Engineer: A phenylalanine in a loop near the end of the chain marks this site on our target, nucleoside 2-deoxyribosyltransferase from Eubacteriales. The binder is a nanobody, numbered sequentially rather than by an antibody scheme.

Target: MFIDKNGVVRMPKAYLAGTEIFYPDSKETQKKYHALCEKYGFIGFYPEDEAPEDEYAEYVKKDDSLHEMEMQLFTHDLNHIKRTDIIIANLNDYRGNEPDSGTAVECGLAWGYGHRCFAFIDDARPMKERFKGVKKVREDGTVTDKDGAKLEDFDSPLNLMFCDFTIFEGNFEDALKGIRKIFNEELIAAGYQPFEVK

Starting binder: QVQLVESGGGLVQAGGSLRLSCAASGSTISDKVMGWYRQAPGKQRELVAAITSYDGTLYADSVKGRFTLSRDNAKNTVYLQMNSLKPEDTAVYYCNVETWIDYWGQGTQVTVSS

Analyst: That is target F195, which meets the binder's CDR2 loop, while CDR3 reaches target M11, K13 and F45. All structures and binding effects here are model predictions, not experimental findings.

Engineer: Call the best design so far the parent. Do Y59M in CDR2 and D102L in CDR3 together reduce binding?

Analyst: Yes, they reduce predicted binding. In the parent, binder Y59 shares a backbone hydrogen bond with target Q193, and binder D102 forms a salt bridge with target K13. The variant has no reliable pose. Leucine cannot keep that bridge, but either change could be responsible.

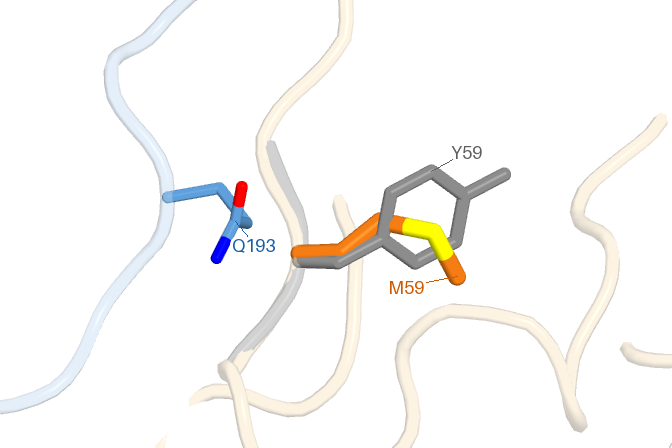
Y59M beside target Q193, with the old side chain gray, the new one orange and the target blue. Throughout, dashed lines are the polar contacts of just the one model drawn; the discussion ignores those that don't recur across predictions.

Engineer: Does L58I in CDR2 make this binder stickier?

Analyst: No, it is predicted to be less sticky. The leucine rests against target M1, L187, Y192 and F195, while the variant cannot be placed with confidence. Isoleucine branches closer to the backbone, so this hydrophobic patch probably selects for shape too.

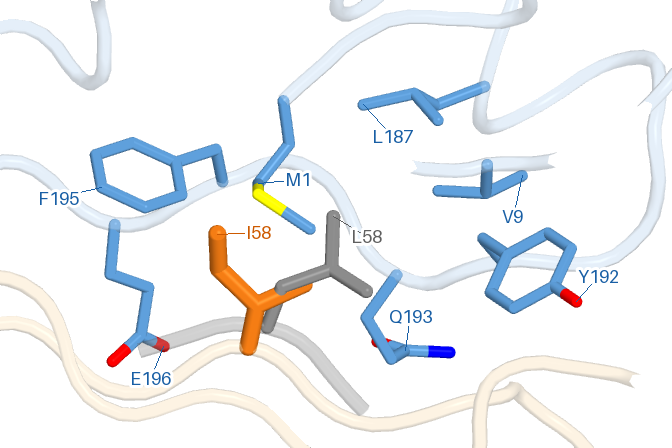
L58I overlaid on the parent's pose, among target M1, L187, Y192 and F195.

Engineer: With E98Q in CDR3, is binding tightened or loosened?

Analyst: Tightened, by the look of the prediction, and this becomes the parent. Both side chains lie against target R10 and M11 and hydrogen-bond to the M11 backbone. Nearby, binder W100 gains a backbone hydrogen bond to target K13 and contact with D49 and E50, while leaving R83. A neutral amide may be easier to bury here than a charge.

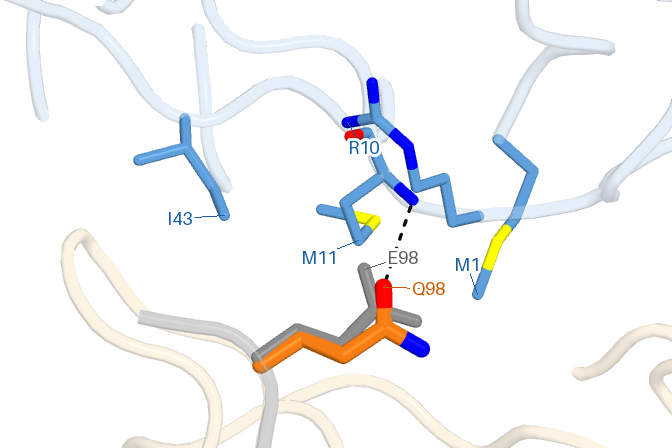
E98Q with target M1, R10, M11 and I43.

Engineer: Does G56D in CDR2 reduce binding?

Analyst: Yes, predicted binding falls sharply. The glycine only grazes target E196 and K198, and no dependable pose emerges with aspartate. Repulsion from target E196 is one possible cause.

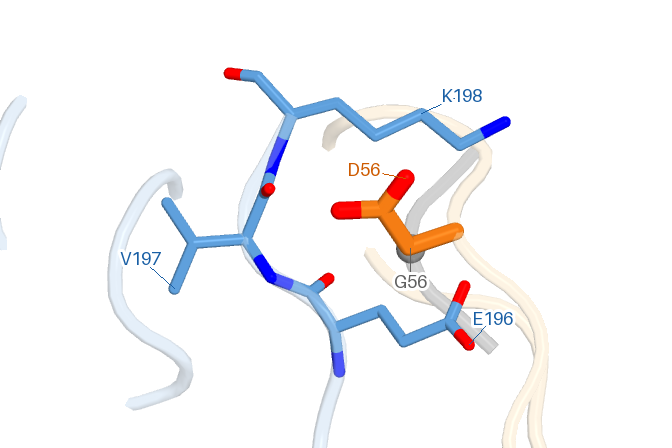
G56D overlaid on the parent's pose, near target E196, V197 and K198.

Engineer: Do T57F and L58F, both in CDR2, make the binder stickier?

Analyst: No, far less sticky in the model. Binder T57 skims target P194, F195 and E196, and binder L58 occupies the hydrophobic patch. Two rings might crowd this stretch, but there is no trustworthy pose to confirm it.

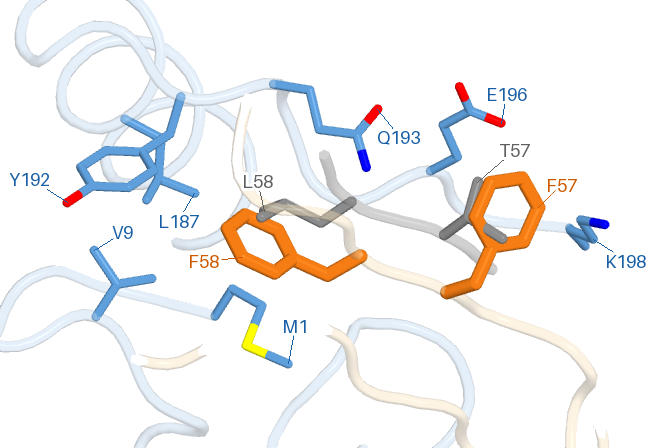
T57F and L58F with target M1, V9, L187, Y192 and E196.

Engineer: With S53R and G56I in CDR2, is binding tightened or loosened?

Analyst: Greatly loosened, the prediction suggests. In this parent, binder S53 lightly touches target E38, and binder G56 brushes target E196 and K198. Arginine could in principle pair with a glutamate, but both changes add bulk, and the variant's placement is too uncertain to separate their effects.

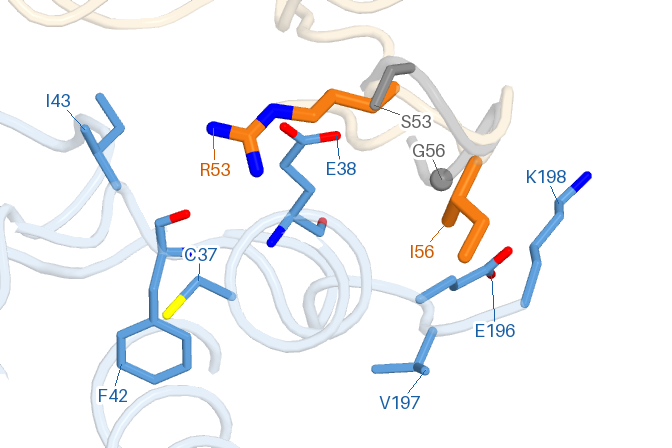
S53R and G56I overlaid on the parent's pose, near target E38, E196 and K198.

Engineer: Does G56T with L58F reduce binding?

Analyst: Yes, the computed drop is large. The threonine settles against target F195, and the new ring meets target M1, V9 and Q193 through F195. However, three hydrogen bonds disappear: binder Y37 to target V9, binder L47 to target Y192, and binder Y59 to target Q193. The added bulk may shift the binder off these anchors.

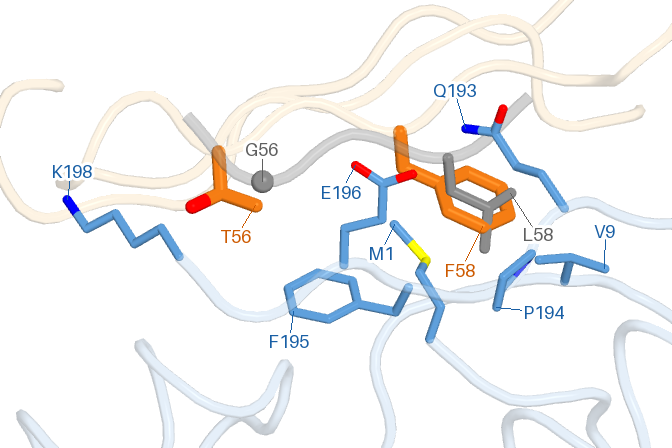
G56T and L58F with target M1, V9, Q193, P194 and F195.

Engineer: Does G56S with L58F make the binder stickier?

Analyst: No, it is expected to be much less sticky. Serine just reaches target K198, and the ring lies on target M1, V9 and F195. Despite new contacts elsewhere, binder Y37 and L47 again lose their hydrogen bonds, and binder T52 leaves target F195. L58F is the common suspect, though it always comes with another change.

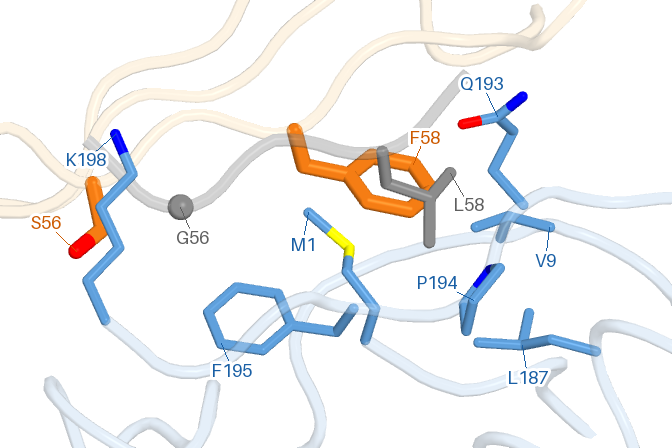
G56S and L58F with target M1, V9, F195 and K198.

Engineer: With T57W in CDR2 and T99V in CDR3, is binding tightened or loosened?

Analyst: Loosened a great deal, as modelled. Tryptophan finds no stable contact where threonine skimmed the target's terminal loop. Valine, like its predecessor, hardly reaches target K13 and I43. Binder L58 also loses target F195, and binder I101 loses target P52, so either loop may be disturbed.

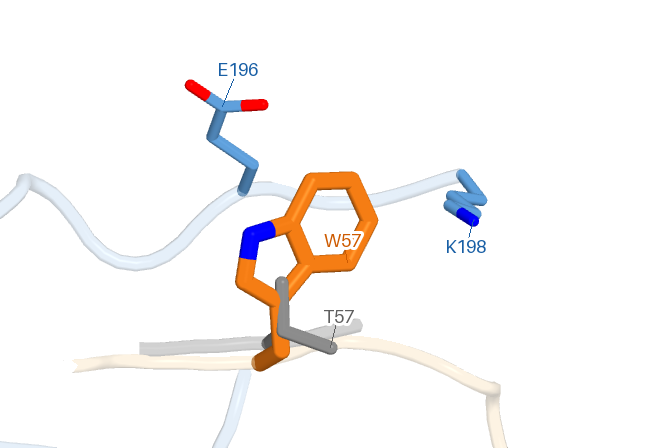
T57W near target E196 and K198.

Engineer: Does Y59W in CDR2 reduce binding?

Analyst: No, it greatly increases predicted binding, and it joins E98Q in the parent. The backbone hydrogen bond with target Q193 is present before and after, so the contacts don't explain the gain. The larger ring might steady the binder's own structure.

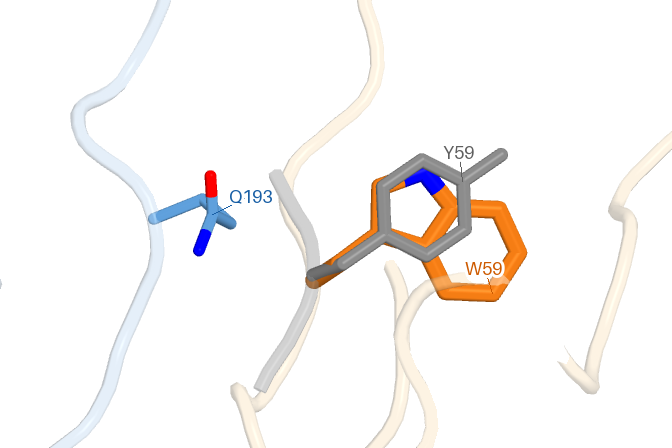
Y59W beside target Q193.

Engineer: Does G56N make this binder stickier?

Analyst: No, it is predicted to be about equally sticky, so the parent keeps glycine. Asparagine hydrogen-bonds to the backbone of target E196 and leans on K198, which glycine only brushes, while binder Y54 loses target K39. A side chain can apparently fit here, though these extra contacts bring no net benefit.

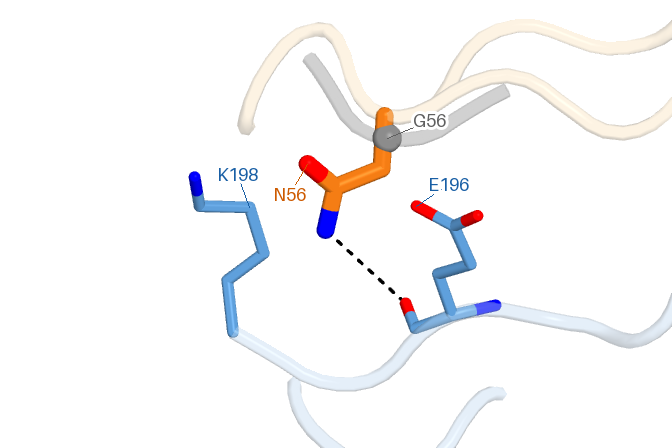
G56N with target E196 and K198.

Engineer: With V33I in CDR1, is binding tightened or loosened?

Analyst: Loosened, going by the model. Valine and isoleucine both sit against target M11, so the contacts leave this unexplained. Perhaps there is little room for another carbon.

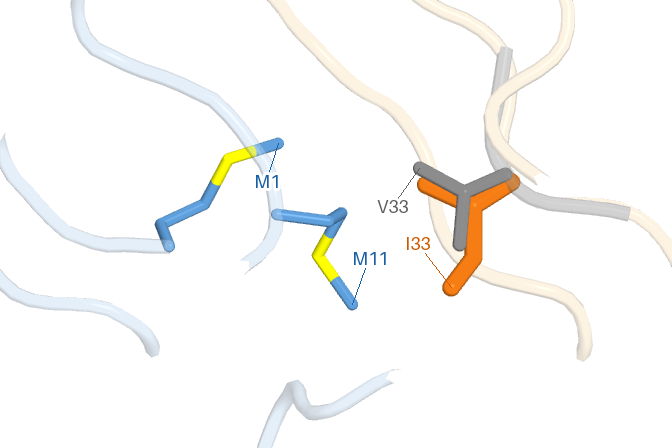
V33I with target M1 and M11.

Engineer: Does G56E reduce binding?

Analyst: Yes, predicted binding drops steeply. Glycine's faint contact with target K198 gives way to an uncertain pose. Both acids fare badly while neutral asparagine is tolerated, which suggests that negative charge near target E196 is the problem, despite the neighbouring lysine.

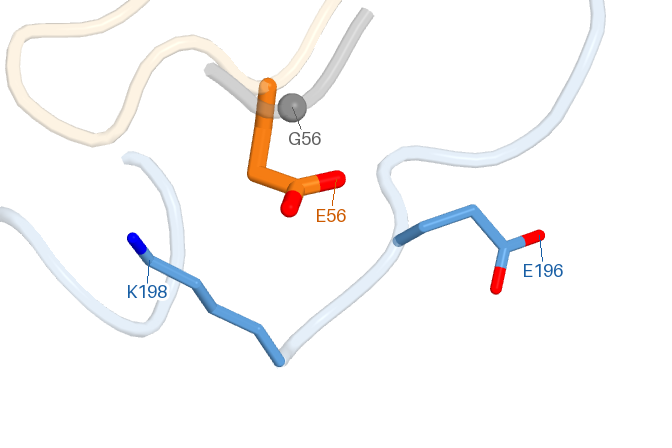
G56E near target E196 and K198.

Engineer: Does T99Y in CDR3 make the binder stickier?

Analyst: No, about equally sticky in the prediction, and the parent stays. Threonine is at the fringe of target K13 and I43, whereas tyrosine rests on target P52. Aromatic rings often pair well with proline, but this contact seems to add little.

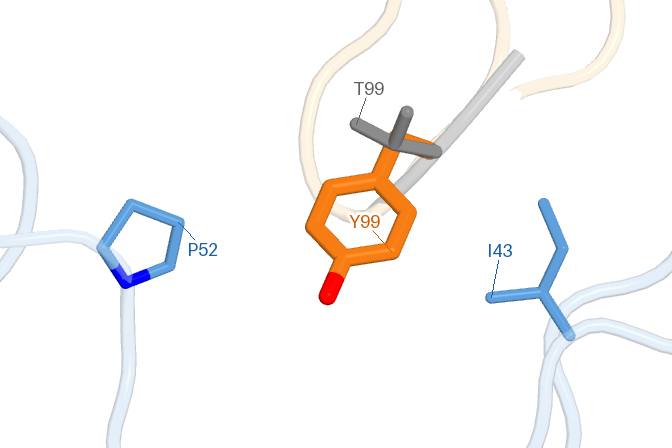
T99Y with target I43 and P52.

Engineer: With Y54P in CDR2 and Y103R in CDR3, is binding tightened or loosened?

Analyst: Tightened, according to the model, and both changes enter the parent. Binder Y54 lies against target E38 and K39, whereas proline holds no lasting contact. Binder Y103 hydrogen-bonds to target E53, whereas arginine merely grazes target E55. Binder Y37 gains target V8, and binder L58 loses target Y192. These contacts don't account for the gain. Proline may stiffen its loop, or arginine may suit the acidic stretch nearby, but neither can be credited alone.

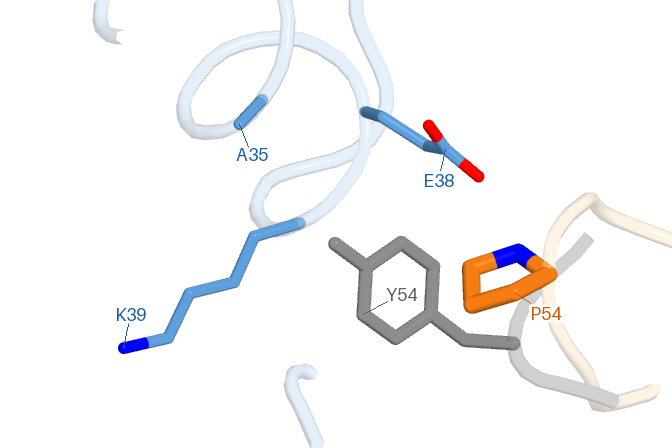
Y54P near target A35, E38 and K39.

Engineer: Does S53N in CDR2 reduce binding?

Analyst: No, predicted binding holds, and serine is retained. Both residues hydrogen-bond to target E38, and asparagine also nestles against it. Either small hydrogen-bond donor seems adequate.

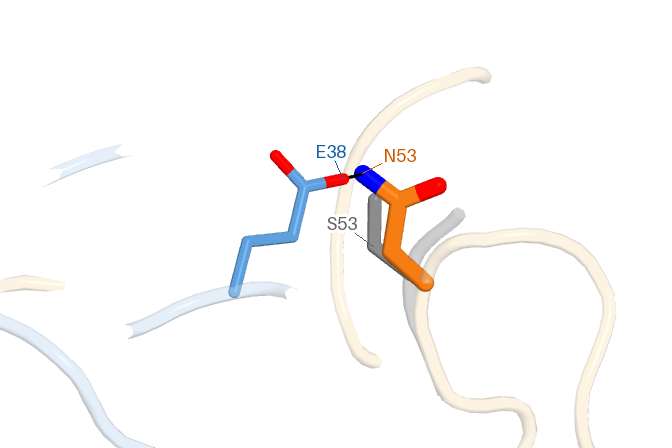
S53N beside target E38.

Engineer: Which design comes out best overall?

Analyst: The one carrying Y54P, Y59W, E98Q and Y103R. It is predicted to bind far better than the start, with a confidently modelled interface.

Final binder: QVQLVESGGGLVQAGGSLRLSCAASGSTISDKVMGWYRQAPGKQRELVAAITSPDGTLWADSVKGRFTLSRDNAKNTVYLQMNSLKPEDTAVYYCNVQTWIDRWGQGTQVTVSS

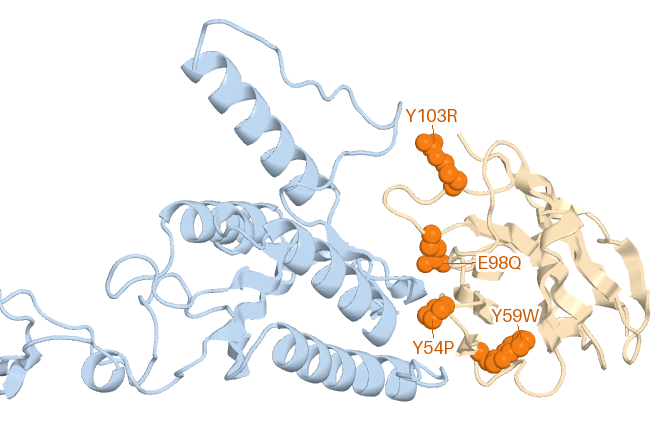
The final complex, with the target pale blue, the binder pale orange and the changed side chains as orange spheres.

Engineer: What does this target want from a binder?

Analyst: The predictions favor closely fitted hydrophobic side chains among hydrogen-bond anchors. In CDR2, that means leucine at 58 against target M1 and F195, tryptophan at 59 with its backbone paired to target Q193, and a small donor at 53 for target E38. In CDR1, valine at 33 suits target M11. The framework contributes too, with binder Y37, L47 and D61 bonding to target V9, Y192 and G191 respectively.

In CDR3, they favor a neutral amide at 98 against target M11. The best design also keeps the broad ring of W100 against target F45, H80 and the D49 to P52 loop, and the acid D102 opposite target K13. Proline at binder position 54 and arginine at 103 are supported only as a pair.

On the binder, the predictions argue against acids at 56 and isoleucine at 33 or 58. Large rings at 57 or 58 also look risky, though that evidence comes from combined changes. New contacts appear to be a poor trade when they cost the anchoring hydrogen bonds.